Side-chain swaps in a nanobody against a BolA family regulator

A tyrosine on one of the target's helices is the landmark of this site, with basic residues along the same helical stretch and a methionine in a nearby loop. The target is a BolA family transcriptional regulator from an Omnitrophica bacterium, and the binder is a nanobody. All structures here were computed, and every gain, loss or tie is an estimate rather than a measurement.

Target sequence: MLSKDKIEEILYQSINVDRLVIMDDSAKHTGHAESVKSGGGHFAIHIVSDDFIGKTRVQRHKMIYTVLNDYMGQDIHALAIKAQTMAELEQK

Starting nanobody: QVQLQESGGGLVQPGGSLRLSCAASGSVFRILLMGWYRQPPGKQREWVATILPPGDTEYADSVKGRFAISRDNAKNTVYLQMNDLKPEDTAVYYCNAWYGGEDSWGQGTQVTVSS

Predicted starting complex, target first:
């Protein structure tokens, strides 16, 4: 079963991560037959990296999807991504 | 492979509205990166709008404030609400989905804005 710690490891190996927060939102689906049998698959990722400079939000999503490709659809059923540069994070 | 089916195109007067629909096949709908493109007569296909999971949206400058993209996960369908239509919006509109490194395209639906 895919864990947030495994997702974190994969992201650090592939992207120059400045900050990373991963939430396993599968617990919000507790009691659903799918959640009980499959063990989750709903994740939220907030990732900050200057590898995103010059990339649109769609391009940033595609980067993350590509890194996690082996898990998409099978282990990851829903994925929310907030992908920022350091400059974008500091603007707030 | 994702199969996409557009509908809702037609002829409309300037200032009018249309709502396009794109039904997607497959079990991976919630993680598809979906959007709309359009191809004006004699021009290259151009990006219009994208909806990102879980529901964030982006728009081309030429349509901001007039078009709205949305998604209905229960129906596996993405919509493009087009308001205040202009002759420049005349095009074949294509639904797009990206998954697994590949783009999938619908067959297109014609939108014609004319007096």
């Amino acid at each position: 079963m895919l864990s947030k710690d495994k997702i974190e490891e994969i992201l650090y190996q592939s992207i120059n991560v400045d900050r990373l927060v991963i939430m396993d939102d599968s617990a919000k689906h507790t009691g659903h037959a799918e959640s009980v049998k499959s063990g989750g698959g709903h994740f939220a990722i907030h990732i900050v990296s200057d590898d995103f400079i010059g990339k649109t939000r769609v391009q940033r999503h595609k980067m993350i999807y590509t890194v996690l490709n082996d898990y998409m659809g099978q282990d990851i059923h829903a994925l929310a991504i907030k992908a920022q540069t350091m400059a974008e994070l500091e603007q707030k | 492979q994702v199969q996409l089916q557009e509908s809702g195109g037609g002829l409309v007067q300037p200032g009018g509205s249309l709502r396009l629909s794109c039904a997607a096949s497959g079990s991976v709908f919630r993680i598809l990166l979906m959007g709309w493109y359009r191809q004006p007569p004699g021009k290259q296909r151009e990006w219009v709008a994208t909806i990102l999971p879980p529901g964030d949206t982006e728009y081309a400058d030429s349509v901001k404030g007039r078009f709205a993209i949305s998604r209905d996960n229960a129906k596996n369908t993405v919509y493009l609400q087009m308001n205040d239509l202009k002759p420049e919006d005349t095009a074949v509109y294509y639904c797009n989905a990206w998954y697994g490194g590949e783009d999938s395209w619908g067959q297109g639906t014609q939108v014609t804005v004319s007096s």

Numbering runs sequentially along each chain, not by an antibody scheme. In the starting model, the nanobody's CDR1 lay against the target's Tyr65 and Met72, CDR2 reached from Arg57 to the strand bearing Ala80, and CDR3 met Lys62, Tyr65 and Met72. Each variant was compared with the parent sequence, meaning the best design up to that point. Every swap is in the nanobody.

1. Ile31→Phe in CDR1 ranked lower. Ile31 had rested against the target's Met72 and Ala78 while its backbone hydrogen-bonded to Tyr65. With Phe, the model could not place the nanobody reliably, so there were no new contacts to inspect. The ring may have been the wrong shape for this spot.

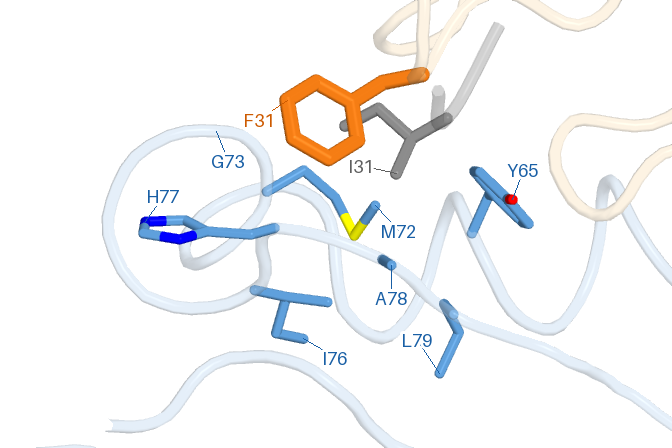
Ile31→Phe near the target's Tyr65, Met72 and Ala78, with the old side chain gray, the new one orange and target residues blue. Dashes in these pictures mark polar contacts in a single prediction; the text follows the consensus of the predictions, so the two can differ.

2. Asp56→Tyr in CDR2 was less likely to bind, by the model. Asp56 had formed a salt bridge with the target's Arg57, and the variant gave no dependable complex. Tyrosine is bulky and uncharged, so losing the charge pair is a plausible cause.

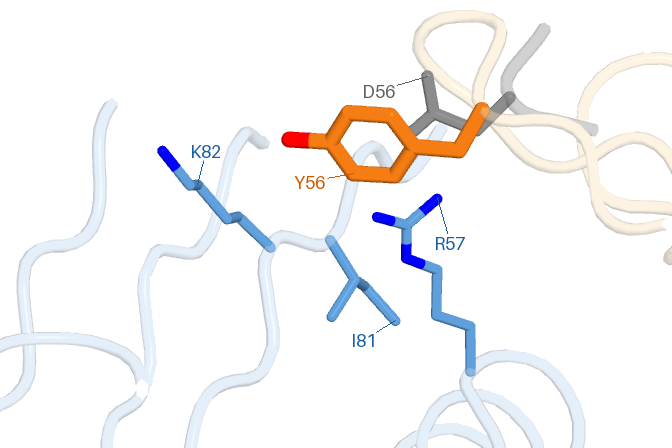
Asp56→Tyr with the target's Arg57, Ile81 and Lys82.

3. Leu52→Phe in CDR2 ranked higher and became the parent sequence. Phe touched the same target residues as Leu (Arg57, Val58 and His61), perhaps covering them more fully with its flat ring. Elsewhere, the nanobody's Asp103 gained a salt bridge to the target's Lys62, while its Glu58 lost one to Arg57, so the benefit may not have been purely local.

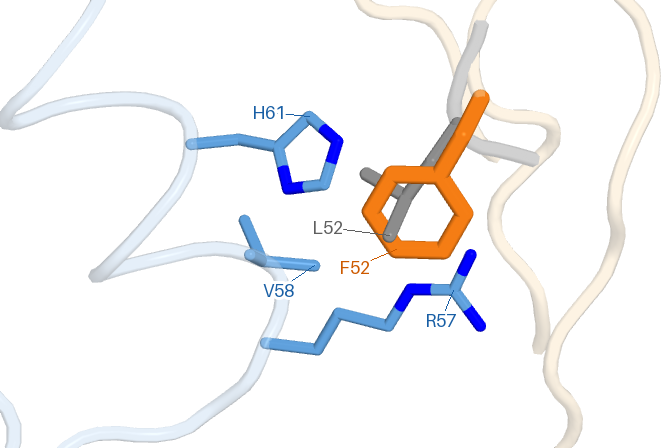
Leu52→Phe beside the target's Arg57, Val58 and His61.

4. Leu33→Phe in CDR1 ranked far lower. Leu33 had sat against the target's Tyr65, and with Phe no trustworthy arrangement of the two proteins emerged. Both side chains are hydrophobic, which suggests that size and shape mattered this close to the helix.

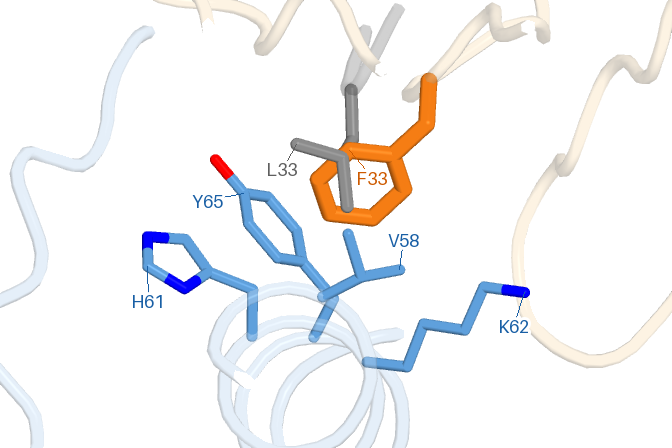
Leu33→Phe facing the target's Val58, His61, Lys62 and Tyr65.

5. With Tyr99→Leu in CDR3, binding was less likely, by the model. Tyr99 had leaned on the target's Met72 and hydrogen-bonded to its backbone. Leu kept the Met72 contact and added Tyr65, but its side chain cannot form hydrogen bonds. The extra nonpolar contact apparently did not make up for that loss.

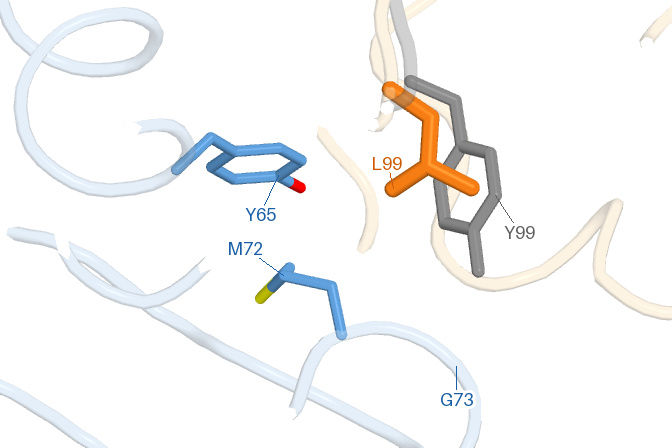
Tyr99→Leu near the target's Tyr65, Met72 and Gly73.

6. Val28→Tyr in CDR1 ranked below the parent sequence. Val28 had only grazed the target's Gly73, whereas Tyr lay against Gly73 and Gln74 and hydrogen-bonded to the latter. Those added contacts do not explain the drop, and show that a busier interface need not rank higher.

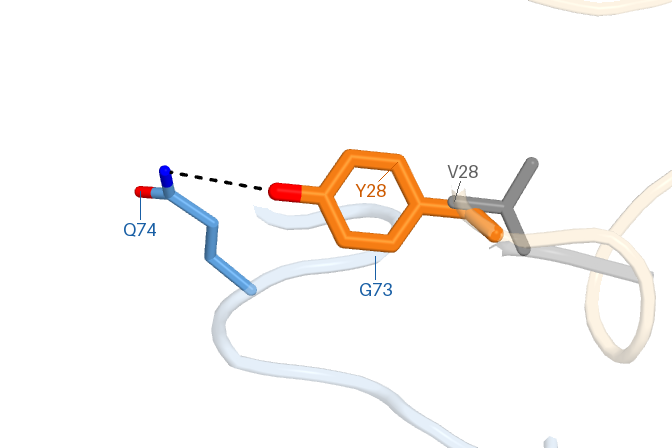
Val28→Tyr beside the target's Gly73 and Gln74.

7. Ile31→Leu in CDR1 came out lower in the ranking. Leu retained the target's Met72 and Ala78 and picked up His77, but the Leu79 contact and the backbone hydrogen bond to Tyr65 disappeared. Together with the Phe result, this suggests that isoleucine's branching next to the backbone helped seat the loop.

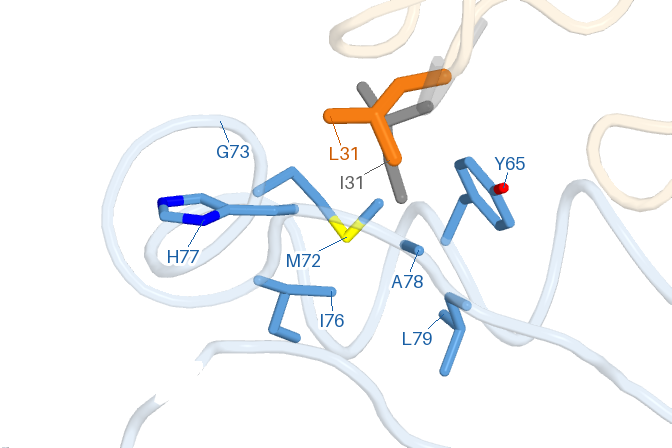
Ile31→Leu among the target's Tyr65, Met72, His77, Ala78 and Leu79.

8. Pro53→Ser in CDR2 was more likely to bind, by the model, and was carried forward alongside Phe52. Pro53 had merely brushed the target's Tyr65, Leu79 and Ala80. Ser hydrogen-bonded to the backbone of Leu79. A small hydroxyl probably suited this spot because it could reach a polar group on the strand without adding bulk.

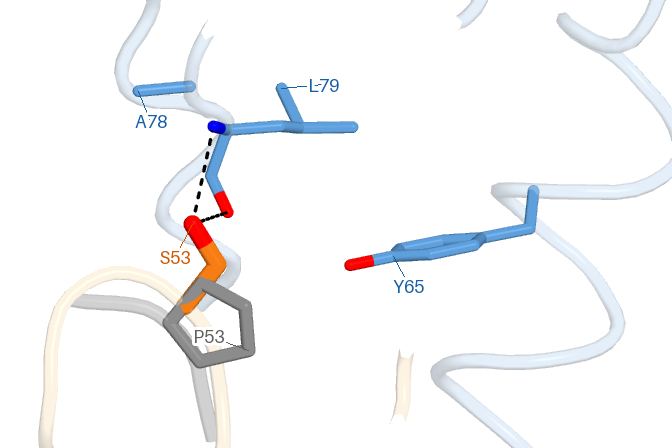
Pro53→Ser near the target's Tyr65, Ala78 and Leu79.

9. Gly101→Phe in CDR3 ranked lower. Gly101 had made only glancing contact with the target's Asn69, while Phe settled against both Thr66 and Asn69. The contacts give no clear reason, though the loop may have needed glycine's flexibility, and these polar neighbours offer little to a nonpolar ring.

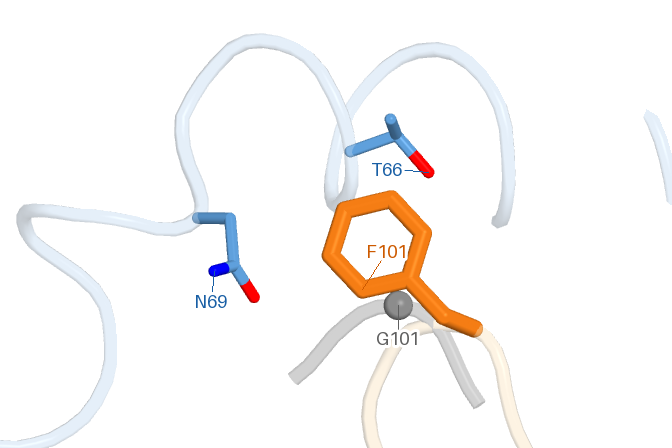
Gly101→Phe beside the target's Thr66 and Asn69.

10. The model rated Tyr99→Asn in CDR3 less likely to bind. Asn lost both the packing against the target's Met72 and the hydrogen bond to its backbone, leaving a faint contact with Asn69. Leu had lacked a polar tip and Asn presumably lacked reach, whereas tyrosine offered both.

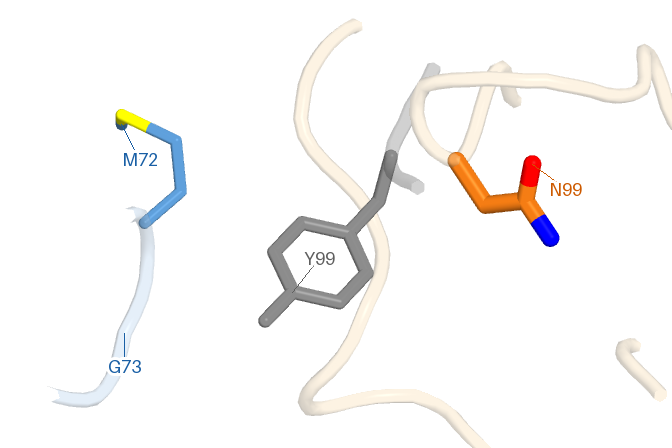
Tyr99→Asn near the target's Met72 and Gly73.

11. Leu33→Gln in CDR1 fell far below the parent sequence. In that parent, Leu33 nestled against the target's His61 and Tyr65, but the Gln variant could not be positioned with any certainty. Since a larger ring and a polar chain of similar size both fared poorly, the position seemed to need a compact hydrophobic group.

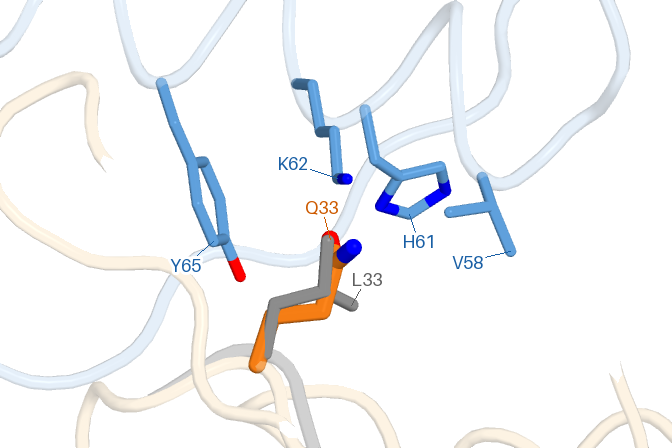
Leu33→Gln facing the target's Val58, His61, Lys62 and Tyr65.

12. Pro54→Gly in CDR2 ranked lower. The proline ring had rested on the target's Ala80, and Gly only skimmed Leu79 and Ala80. Removing the ring took away a small nonpolar contact and probably loosened the loop as well.

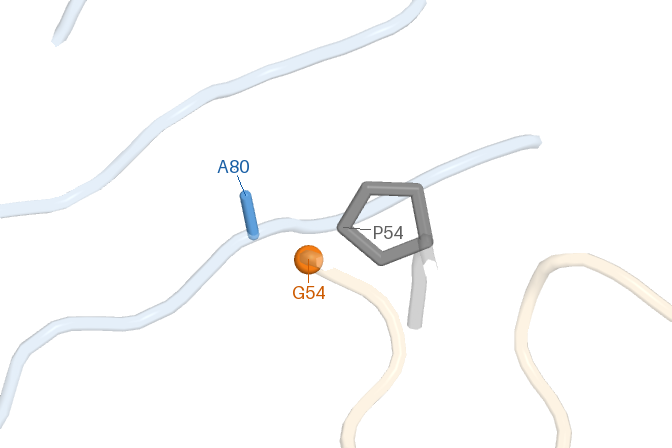
Pro54→Gly beside the target's Ala80.

13. Arg30→Phe in CDR1 left the ranking about level and was not kept. Arg30 had hardly met the target's His77, while Phe lay against it. Neither the lost charge nor the added ring contact made an evident difference, suggesting a tolerant position.

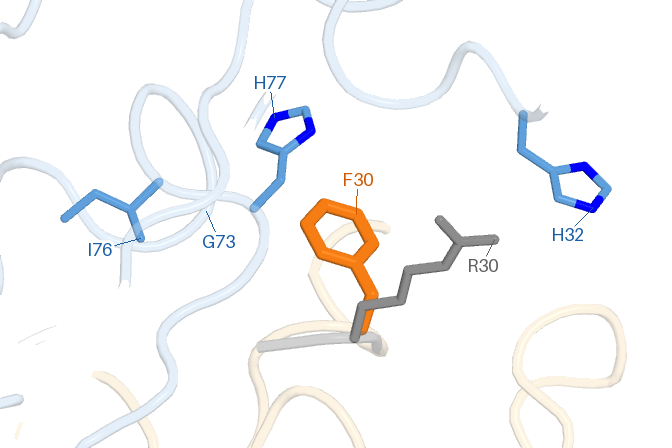
Arg30→Phe near the target's His32, Gly73, Ile76 and His77.

14. Ser27→His in CDR1 was less likely to bind, by the model. Neither residue made lasting contact with the target, so the interface offers no explanation. An indirect effect on the loop's shape is possible.

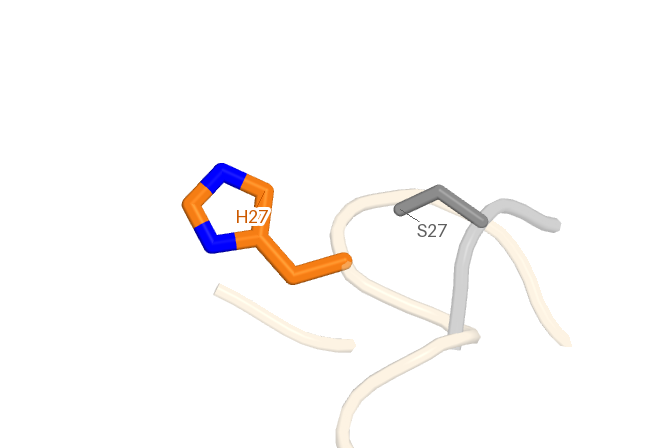
Ser27→His, with the old binder laid onto the new pose and no target residue close enough to draw.

15. Trp98→Phe in CDR3 ranked far higher and joined the parent sequence. Like Trp, Phe pressed against the target's Lys62 and Tyr65, and the backbone of the nanobody's Gly100 now hydrogen-bonded to the target's Asn69. The smaller ring may have let CDR3 settle more snugly on the helix while keeping its aromatic contact.

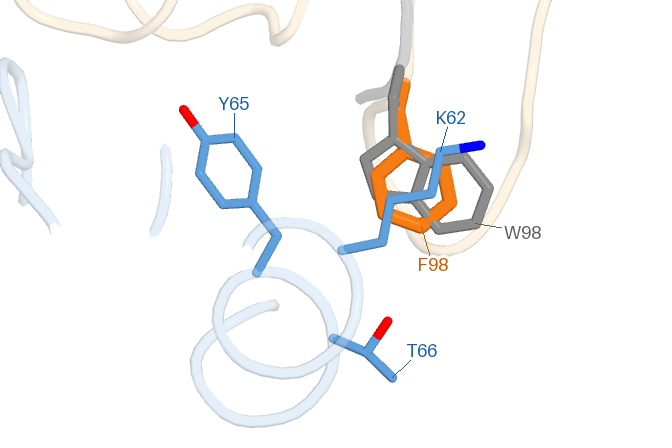
Trp98→Phe against the target's Lys62, Tyr65 and Thr66.

16. Gly100→Asn in CDR3 ranked about the same, so Gly stayed. Gly100 had hydrogen-bonded to the target's Asn69 through its backbone, and Asn bonded to the same partner. One polar link apparently served about as well as the other.

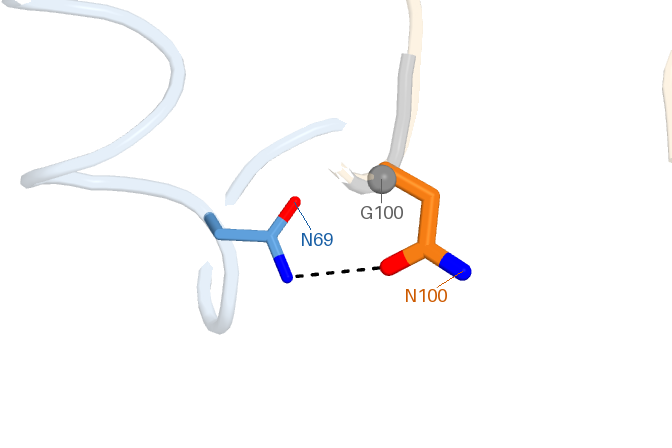
Gly100→Asn beside the target's Asn69.

The best design was Leu52→Phe + Pro53→Ser + Trp98→Phe. It ranked far higher than the starting nanobody, and its interface was predicted with confidence.

Final nanobody: QVQLQESGGGLVQPGGSLRLSCAASGSVFRILLMGWYRQPPGKQREWVATIFSPGDTEYADSVKGRFAISRDNAKNTVYLQMNDLKPEDTAVYYCNAFYGGEDSWGQGTQVTVSS

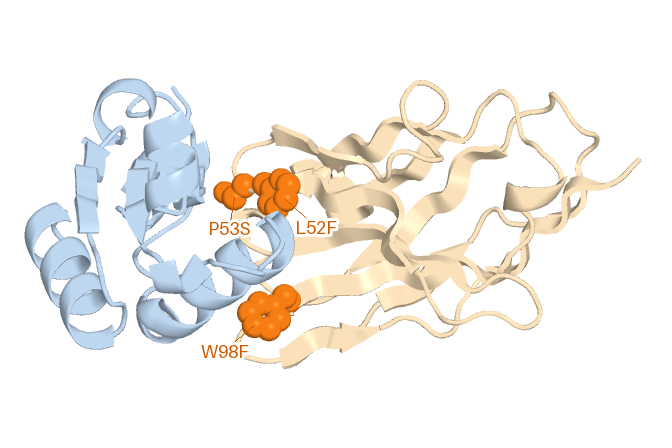
The whole final complex, with the target pale blue, the nanobody pale orange and the side chains that differ from the start as orange spheres.

For this target, the predictions favor closely fitted hydrophobic side chains around its Tyr65. On the nanobody, that means Ile31 toward Met72 and Ala78, Leu33 against Tyr65, and Phe rather than Trp at position 98, against Lys62 and Tyr65. Position 52 prefers Phe to Leu over the target's Arg57, Val58 and His61, and Pro54 supplies a small, rigid contact with Ala80.

Around that core, the predictions favor well-placed polar partners: the nanobody's Ser53 for the target's Leu79 backbone, Tyr99 for the Met72 backbone, and Gly or Asn at position 100 for Asn69. The acidic Asp56 and Asp103 pair with the target's Arg57 and Lys62, although only Asp56 was tested directly.

The predictions argue against enlarging or reshaping positions 31 and 33, making 33 polar, or giving up Asp56, Pro54 or Tyr99. They also discourage rings at positions 27, 28 and 101, which ranked lower even where they added contacts.